The binder covers a patch on a bacterial NlpC/P60 domain-containing protein, where a helix bearing aromatic and acidic side chains lies beside short strands and loops. The binder itself is a 65-residue miniprotein with two helices.

Target sequence: MVRDFLRTCLSIDLKPSSTQAGRLPLYVSAALLLLFSLGCGGASPQPASGVATSSGTNKDKPHVQDRDDIFYALMDQFADWKGTRYQYGGQSRNGVDCSGFVQLTYKHQFGVNLPRTTKLQARLGPEVSRKKLQVGDLVFFQTGIHVRHVGMYLGNQQFLHASSSKGVTISRMDTAYWSQRFWKATRPLS

Starting binder: MSEEVKKIKKEYEKAKEEFLVFYADMVRQDREGKLTPEEKREKARKLYQLWEEWIRLMRLLEAAQ

Folding the sequences together gives this model.
């Protein structure tokens, strides 16, 4: 668990597109050694449900989680599923497809049941302009004539998805490849 | 490499390390049951701020090269 978690943190290497990416991790390795001593056991997040007297601090969003909590939840999902291979129609540790991974993530992290297919997911929630993306939004791409792709926005032009070539990973929307293929975004956590 | 690029690179590497260390420590405390809901929200806010700073510097370094 701890080694897999730390390996996942290293894979969140947001390299500048024209740098010598392979030589930056030296001090990251030192940070990882420190993290090994922290003991990331199998402890689950502890929701404080049922005890809190939270007197309506979130009147406008009774079911919407805060951006920061959504980000942490998506990072937790990534740490758990990172590198899971892409498999068309997949919904398990043996392989996932893009919409299957989004469905699993929303169920596990938010208790929200999304439909299975990218097509149906693209119809959910209010449509959101690219300029108004928020963490947790679904981002959709046209990667072929009849091929749609979906991921979950992490802020700052990053998204979490099951990549056909890399498995479960974080990618940049502002690369030429993804930017040219952007189709739409939706907000199921509104 | 210009002196400016070297400075931005140092700041980028520091921001990356700060995010990773903070995140791993937060996950450890959370999984050990050591965070109240309020503490978790505060740390999640800080975590996102560190994420934003790391990415800002990554783009500055990219633009400077």
């Amino acid at each position: 668990m701890v080694r897999d978690f730390l390996r996942t943190c290293l894979s969140i290497d947001l390299k500048p597109s024209s740098t010598q990416a392979g030589r930056l991790p030296l001090y990251v390795s030192a940070a990882l050694l420190l993290l090994f001593s922290l003991g990331c056991g199998g402890a689950s997040p502890q929701p404080a449900s049922g005890v809190a007297t939270s007197s309506g601090t979130n009147k406008d969003k009774p079911h919407v989680q805060d951006r920061d909590d959504i980000f942490y939840a998506l990072m937790d999902q990534f740490a758990d599923w990172k590198g899971t291979r892409y498999q068309y129609g997949g919904q398990s540790r043996n392989g996932v497809d893009c919409s299957g991974f989004v469905q699993l993530t929303y169920k596990h992290q938010f208790g929200v049941n999304l439909p299975r297919t990218t097509k149906l997911q693209a119809r959910l929630g209010p449509e959101v302009s690219r300029k108004k993306l928020q963490v947790g939004d679904l981002v959709f791409f046209q990667t072929g004539i009849h091929v749609r792709h979906v991921g979950m926005y992490l802020g700052n032009q990053q998204f979490l998805h099951a990549s056909s070539s890399k498995g479960v990973t974080i990618s940049r929307m502002d690369t030429a490849y993804w930017s040219q293929r952007f189709w739409k975004a939706t907000r199921p956590l509104s | 490499m210009s002196e400016e690029v070297k400075k931005i690179k140092k700041e980028y590497e520091k921001a990356k390390e700060e995010f990773l260390v903070f995140y791993a420590d937060m996950v450890r405390q959370d999984r050990e049951g050591k965070l109240t809901p309020e503490e978790k929200r505060e740390k999640a806010r800080k975590l996102y701020q560190l994420w934003e700073e790391w990415i800002r510097l990554m783009r500055l370094l990219e633009a400077a090269q």

All structures and binding outcomes here are computational estimates, and none has been measured. Each design makes one swap in the running best, which at first is the starting binder.

## Design 1: L47I

Problem: Binder L47, on the second helix, packs against target F71 and Y72. Does L47I strengthen predicted binding?

Solution: No, it gets far weaker, and the model cannot place the binder with confidence. Isoleucine is just as greasy but branches nearer the backbone, so shape may matter beside these rings.

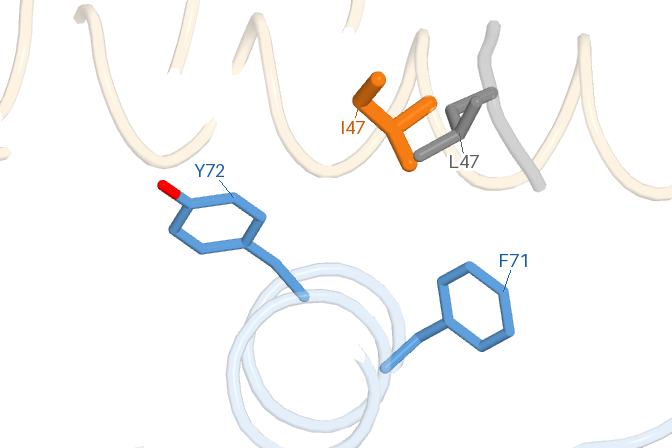
L47I beside target F71 and Y72, with the old side chain gray, the new one orange and target residues blue. The close-ups each come from a single predicted structure, whose polar contacts are dashed; the text goes by what most predictions agree on, which may be fewer bonds.

## Design 2: A44W

Problem: Binder A44, on the second helix, rests against target D68. Does the A44W variant show enhanced predicted affinity over the running best?

Solution: No, it is greatly diminished, and no reliable pose emerges. Tryptophan probably needs more room than the target helix leaves here.

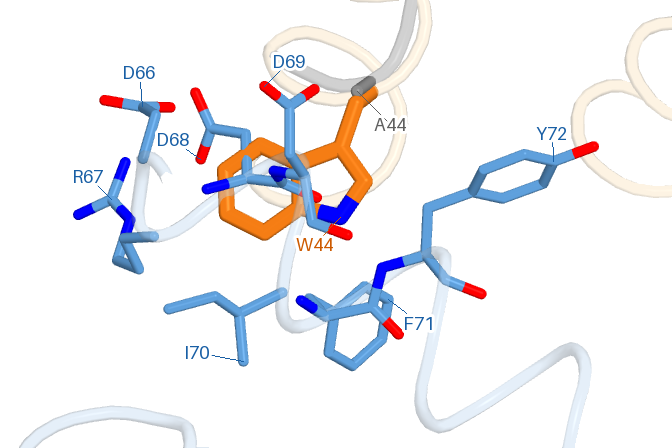
A44W with the target stretch from D66 to Y72.

## Design 3: L47Y

Problem: L47Y puts a ring in place of the binder leucine touching target F71 and Y72. Is this variant predicted to be a stronger binder than the running best, or a weaker one?

Solution: A much weaker one, with no dependable pose. Pairing aromatic rings can be favorable, but tyrosine may be too long and rigid for this space.

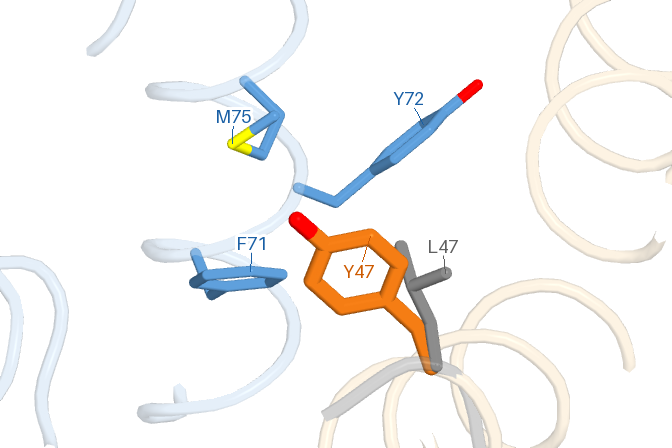
L47Y with target F71, Y72 and M75.

## Design 4: L47A

Problem: L47A trims that same leucine, against target F71 and Y72, to a methyl group. Does it tend to improve or spoil modelled binding?

Solution: It spoils it badly, again leaving the pose uncertain. With smaller, larger and differently branched replacements all losing, leucine's particular fit seems to be what counts.

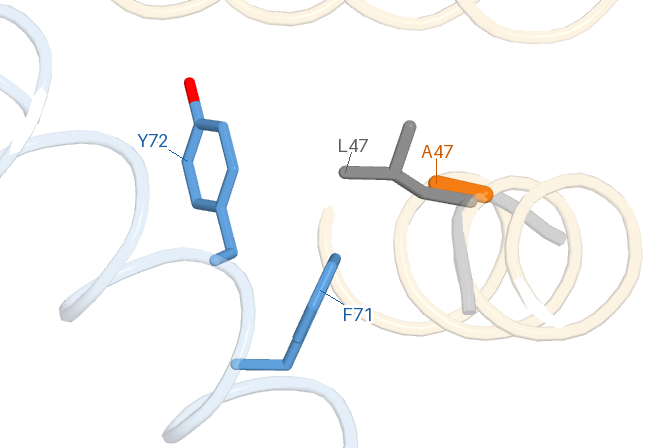
L47A with target F71 and Y72.

## Design 5: R45V

Problem: Binder R45, on the second helix, only grazes target D68. Following R45V, how does predicted binding compare with the running best?

Solution: It is far worse, and no trustworthy pose is found. So light a contact does not explain this. Arginine's long, charged reach toward an acidic patch may matter, and valine also suits helices poorly.

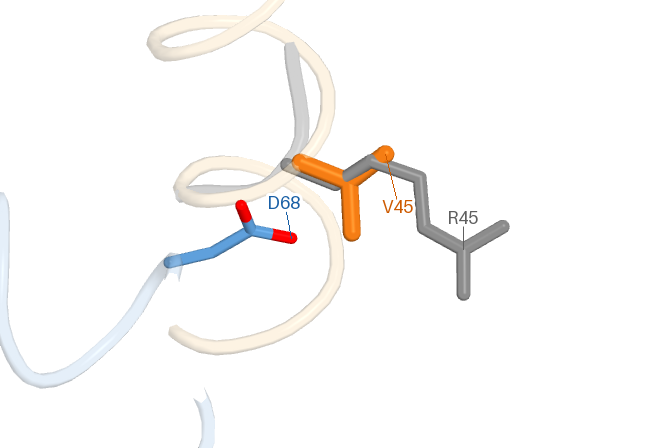
R45V with target D68.

## Design 6: W51Y

Problem: Binder W51, on the second helix, packs against target L14, F71 and Q158 and hydrogen-bonds to the backbone of L154. Is predicted binding better after W51Y, or not?

Solution: Better, yes, and this becomes the running best. The binder shifts, with Y51 packing against target F71 and N156 and hydrogen-bonding to the backbone of G155. A single ring may settle here more easily than tryptophan's fused pair.

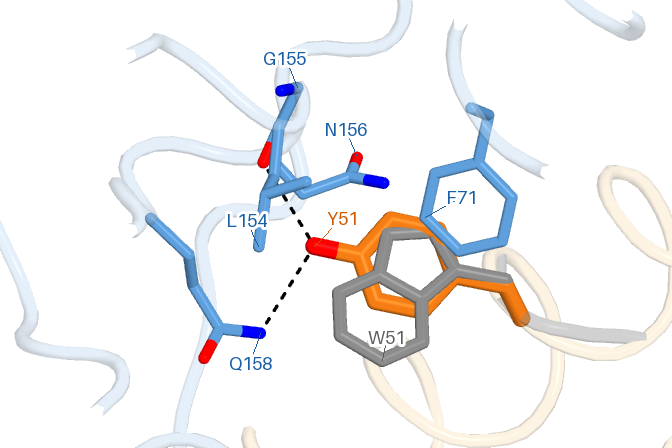
W51Y with target F71, L154, G155, N156 and Q158.

## Design 7: A24F

Problem: Binder A24, on the first helix, touches target L6. Does A24F strengthen binding in the model?

Solution: No, binding gets weaker. The new ring meets target F5 and C9, but the pose moves. Making room for it may cost more than the added packing returns.

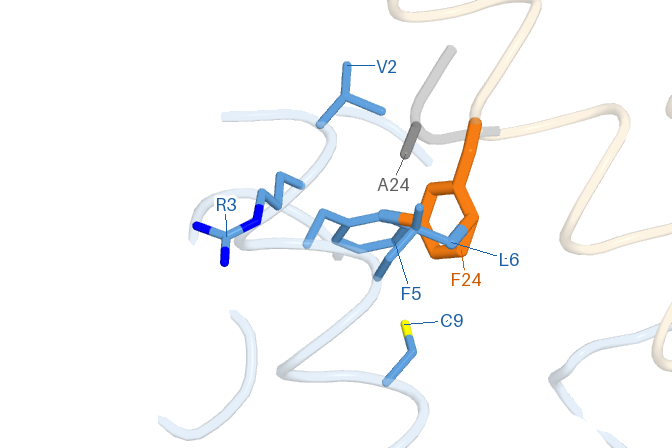
A24F with target F5, L6 and C9.

## Design 8: E17A

Problem: Binder E17, on the first helix, has no lasting contact with the target. Does the E17A variant show enhanced computed affinity?

Solution: Yes, enhanced, and the running best now carries W51Y+E17A. The pose shifts, yet alanine makes no lasting contact either, so direct contacts do not explain the gain. Removing the negative charge may help.

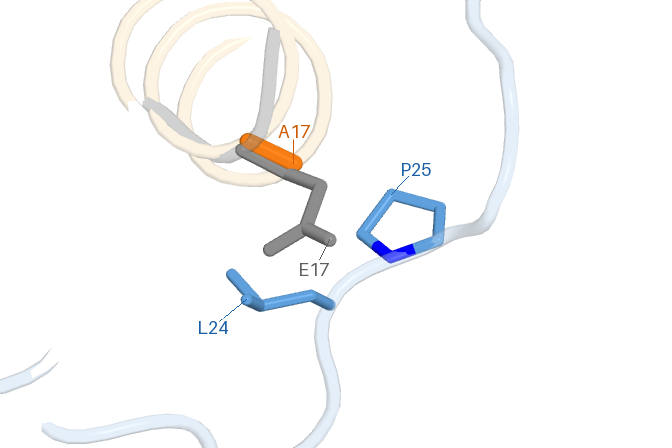
E17A with target L24 and P25.

## Design 9: I55V

Problem: Binder I55, on the second helix, packs against target N156. Which better describes I55V in the prediction: a stronger binder than the running best, or a weaker one?

Solution: A weaker one. Valine still touches N156, but the first helix resettles. Binder Y23 gains packing on target Y72 and loses its hydrogen bond to the A79 backbone, while binder V27 leaves A79. Binder D30 also moves away from the like-charged target D76, evidently without compensating. Isoleucine's extra carbon may help hold the earlier pose.

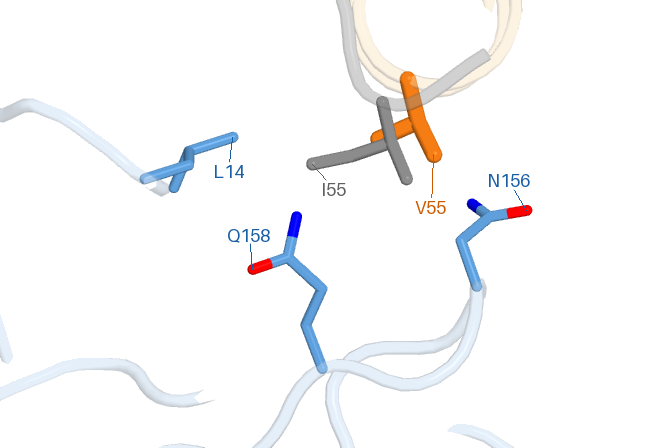
I55V with target L14, N156 and Q158.

## Design 10: M58L

Problem: Binder M58, on the second helix, now only brushes target L14 and R172. Is M58L expected to improve or spoil binding?

Solution: It seems to do neither, so M58 stays. Despite a shift in pose, leucine brushes the same residues, suggesting that either hydrophobic side chain serves at this loose contact.

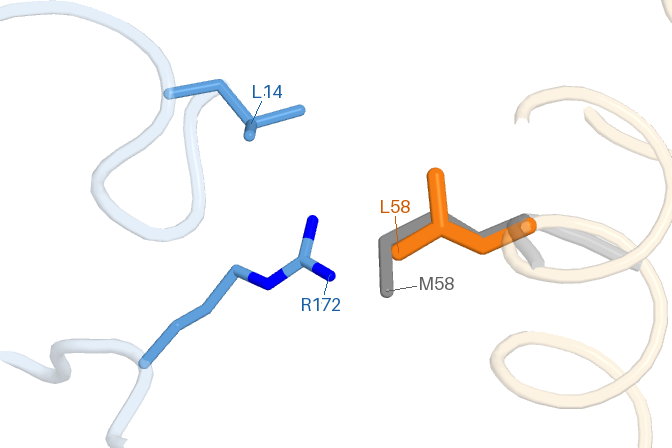
M58L with target L14 and R172.

## Design 11: M26L

Problem: Binder M26, on the first helix, lies against target Y72. Following M26L, how does modelled binding compare with the running best?

Solution: It is much worse. Leucine still reaches Y72, and binder A24 picks up target F5, but the first helix resettles as in design 9, losing its hold on target A79. Flexible, unbranched methionine probably fits the Y72 ring in a way leucine cannot.

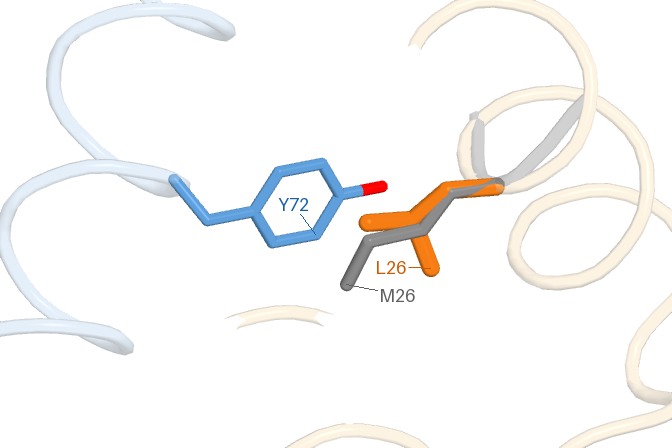
M26L with target Y72.

## Design 12: E62D

Problem: Binder E62, near the end of the second helix, forms a salt bridge with target R172. Is computed binding better after E62D, or not?

Solution: No, it is worse. The salt bridge survives, but the same rearrangement costs the contacts with target A79. The shorter aspartate may have to pull the binder over to reach its partner.

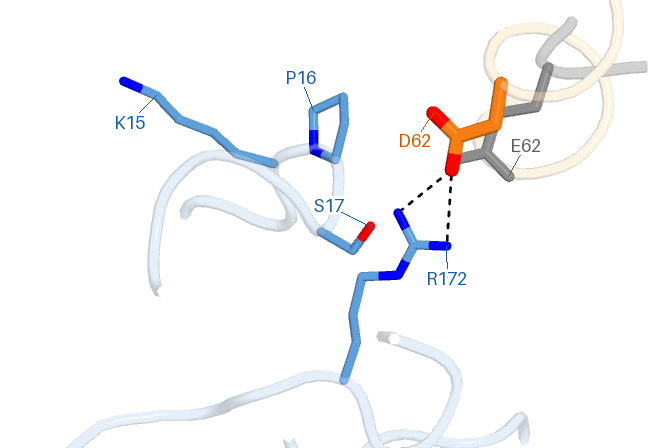
E62D with target K15, P16, S17 and R172.

## Design 13: R41G

Problem: Binder R41, on the second helix, makes only glancing contact with target D69. Does R41G strengthen predicted binding?

Solution: No, it gets far weaker. Glycine remains marginally in touch with D69, while the first helix again lets go of target A79. The swap removes a positive charge near an acid and may loosen the helix, and either could contribute.

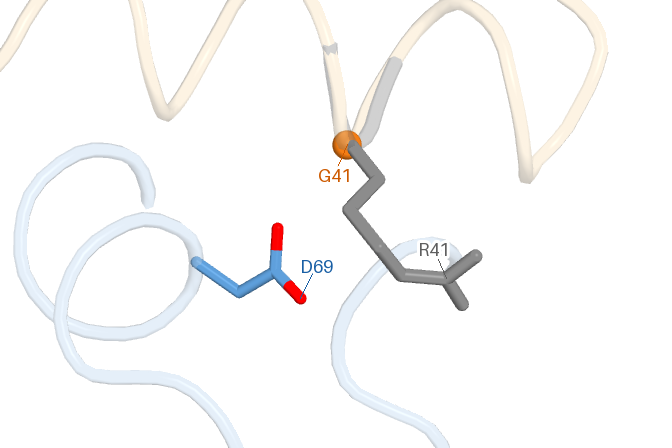
R41G with target D69.

## Design 14: K14M

Problem: Binder K14, on the first helix, has no consistent partner on the target. Does the K14M variant show enhanced predicted affinity?

Solution: No, it is comparable, and K14 stays. The pose moves, but methionine finds no partner either, which probably explains the tolerance.

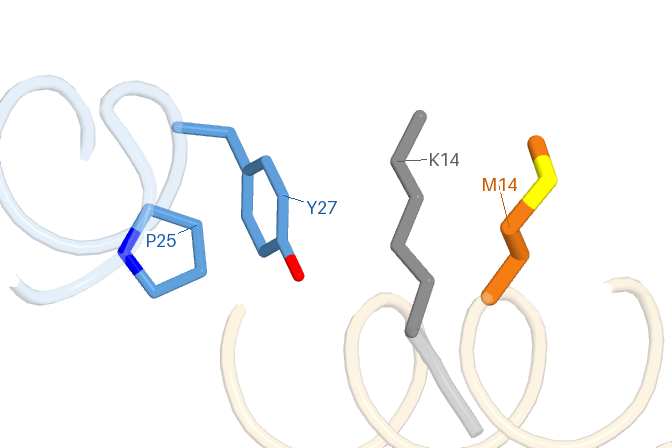
K14M with target P25 and Y27.

## Design 15: R45K

Problem: R45K keeps the positive charge on the binder residue that grazes target D68. Is the variant expected to be a stronger binder than the running best, or a weaker one?

Solution: A weaker one. Lysine grazes D68 too, but the pose shifts and the contacts with target A79 go. Since valine also lost here, arginine's reach or broad charged tip may matter beyond charge alone, though the contacts do not show how.

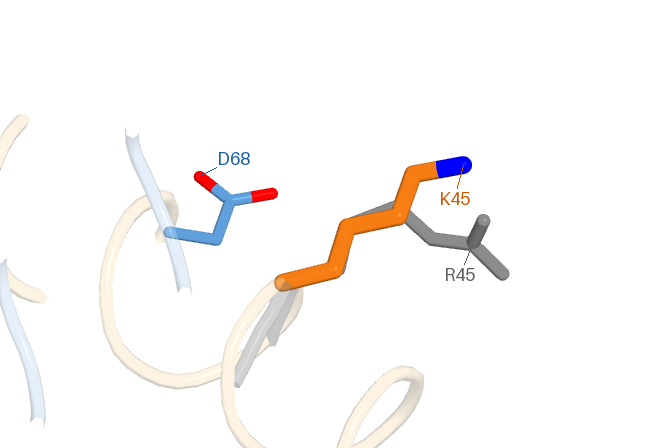
R45K with target D68.

## Design 16: A17L

Problem: Binder A17 makes no regular contact with the target. Does A17L tend to improve or spoil predicted binding?

Solution: Apparently neither, so A17 stays. Leucine reaches target L6 in a shifted pose, to no clear benefit. This suggests that the earlier gain came from losing glutamate more than from alanine's small size.

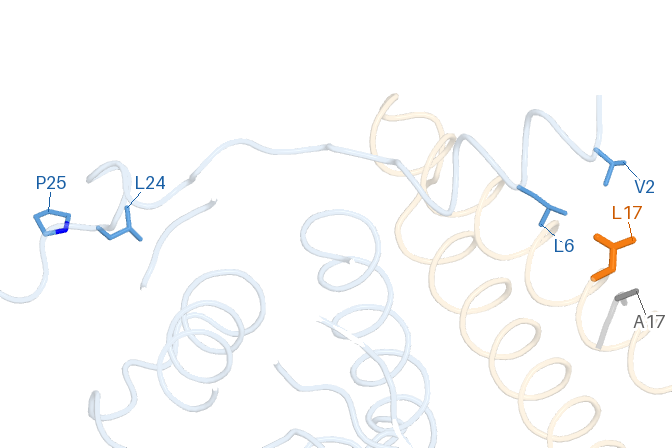
A17L with target V2, L6, L24 and P25.

## Design 17: Y51F

Problem: In the running best, binder Y51 packs against target F71, G155, N156 and Q158 and hydrogen-bonds to the backbones of L154 and G155. Following Y51F, how does predicted binding compare?

Solution: It is comparable, and Y51 stays. Phenylalanine gives up the hydrogen bonds but still packs against F71, N156 and Q158. As the pose shifts, binder A24 and M58 gain packing on target F5 and R172 respectively, while binder L47 leaves target Y72. The single ring seems to matter more than its hydroxyl, although the new contacts may mask a loss.

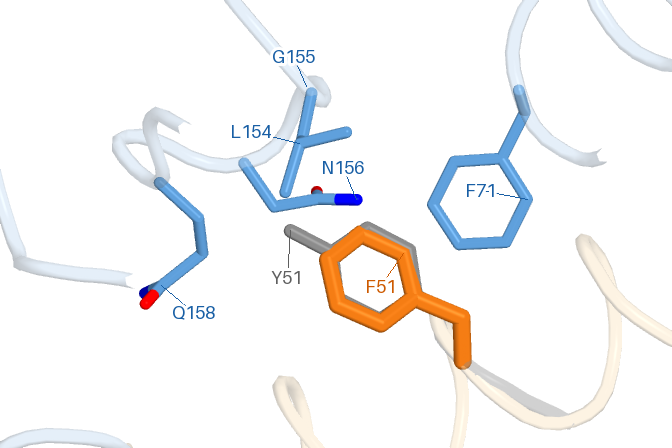
Y51F with target F71, L154, G155, N156 and Q158.

## Design 18: R31Y

Problem: Binder R31, on the first helix, forms a salt bridge with target D76 and hydrogen-bonds to its backbone. Is modelled binding better after R31Y, or not?

Solution: No, it is worse. Tyrosine finds no stable contact, and the first helix once more slips off target A79. Losing the charge pair probably removes an anchor for this end of the helix.

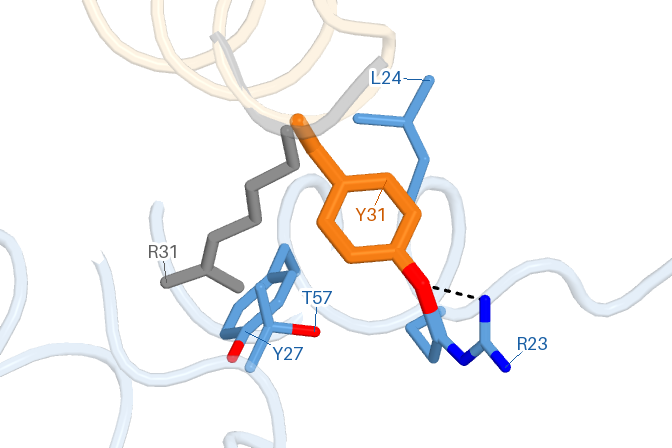
R31Y with target R23, L24, Y27 and T57.

## What this target wants

The best design overall is W51Y+E17A. It is predicted to bind far better than the starting binder, with a confidently modelled interface.

Final binder: MSEEVKKIKKEYEKAKAEFLVFYADMVRQDREGKLTPEEKREKARKLYQLYEEWIRLMRLLEAAQ

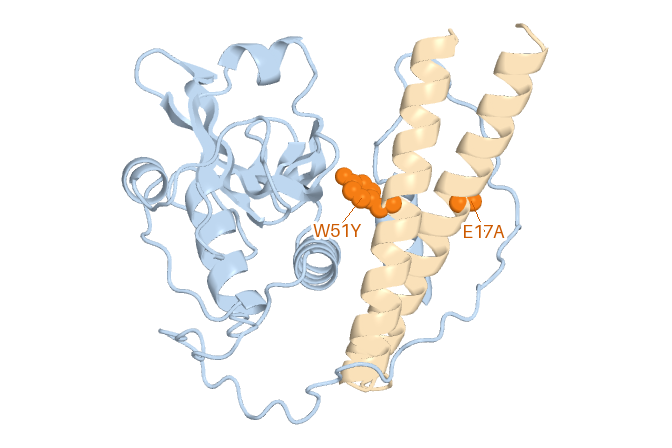
The whole final complex, with the target pale blue, the binder pale orange and the side chains that differ from the start as orange spheres.

The predictions favor closely fitted packing around target F71 and Y72, with leucine at binder position 47, methionine at 26 and a small alanine at 44. Binder F19, Y23, V27 and Y48 also pack along this target helix, though they were never varied. Position 51 prefers a single aromatic ring, tyrosine or phenylalanine, and position 55 prefers isoleucine to valine against target N156.

Around that core, the predictions favor long charged side chains: binder R31 for target D76, E62 for target R172, and R41 and R45 near target D69 and D68. Binder R59, also unvaried, pairs with target D174. Binder positions 14 and 58 tolerate the swaps tried, and 17 does better uncharged.

They weigh against bulky rings at binder positions 24, 44 and 47, against shortening or removing those charged side chains, and against swaps that draw binder Y23 and V27 away from target A79, a movement seen repeatedly in designs predicted to bind more weakly.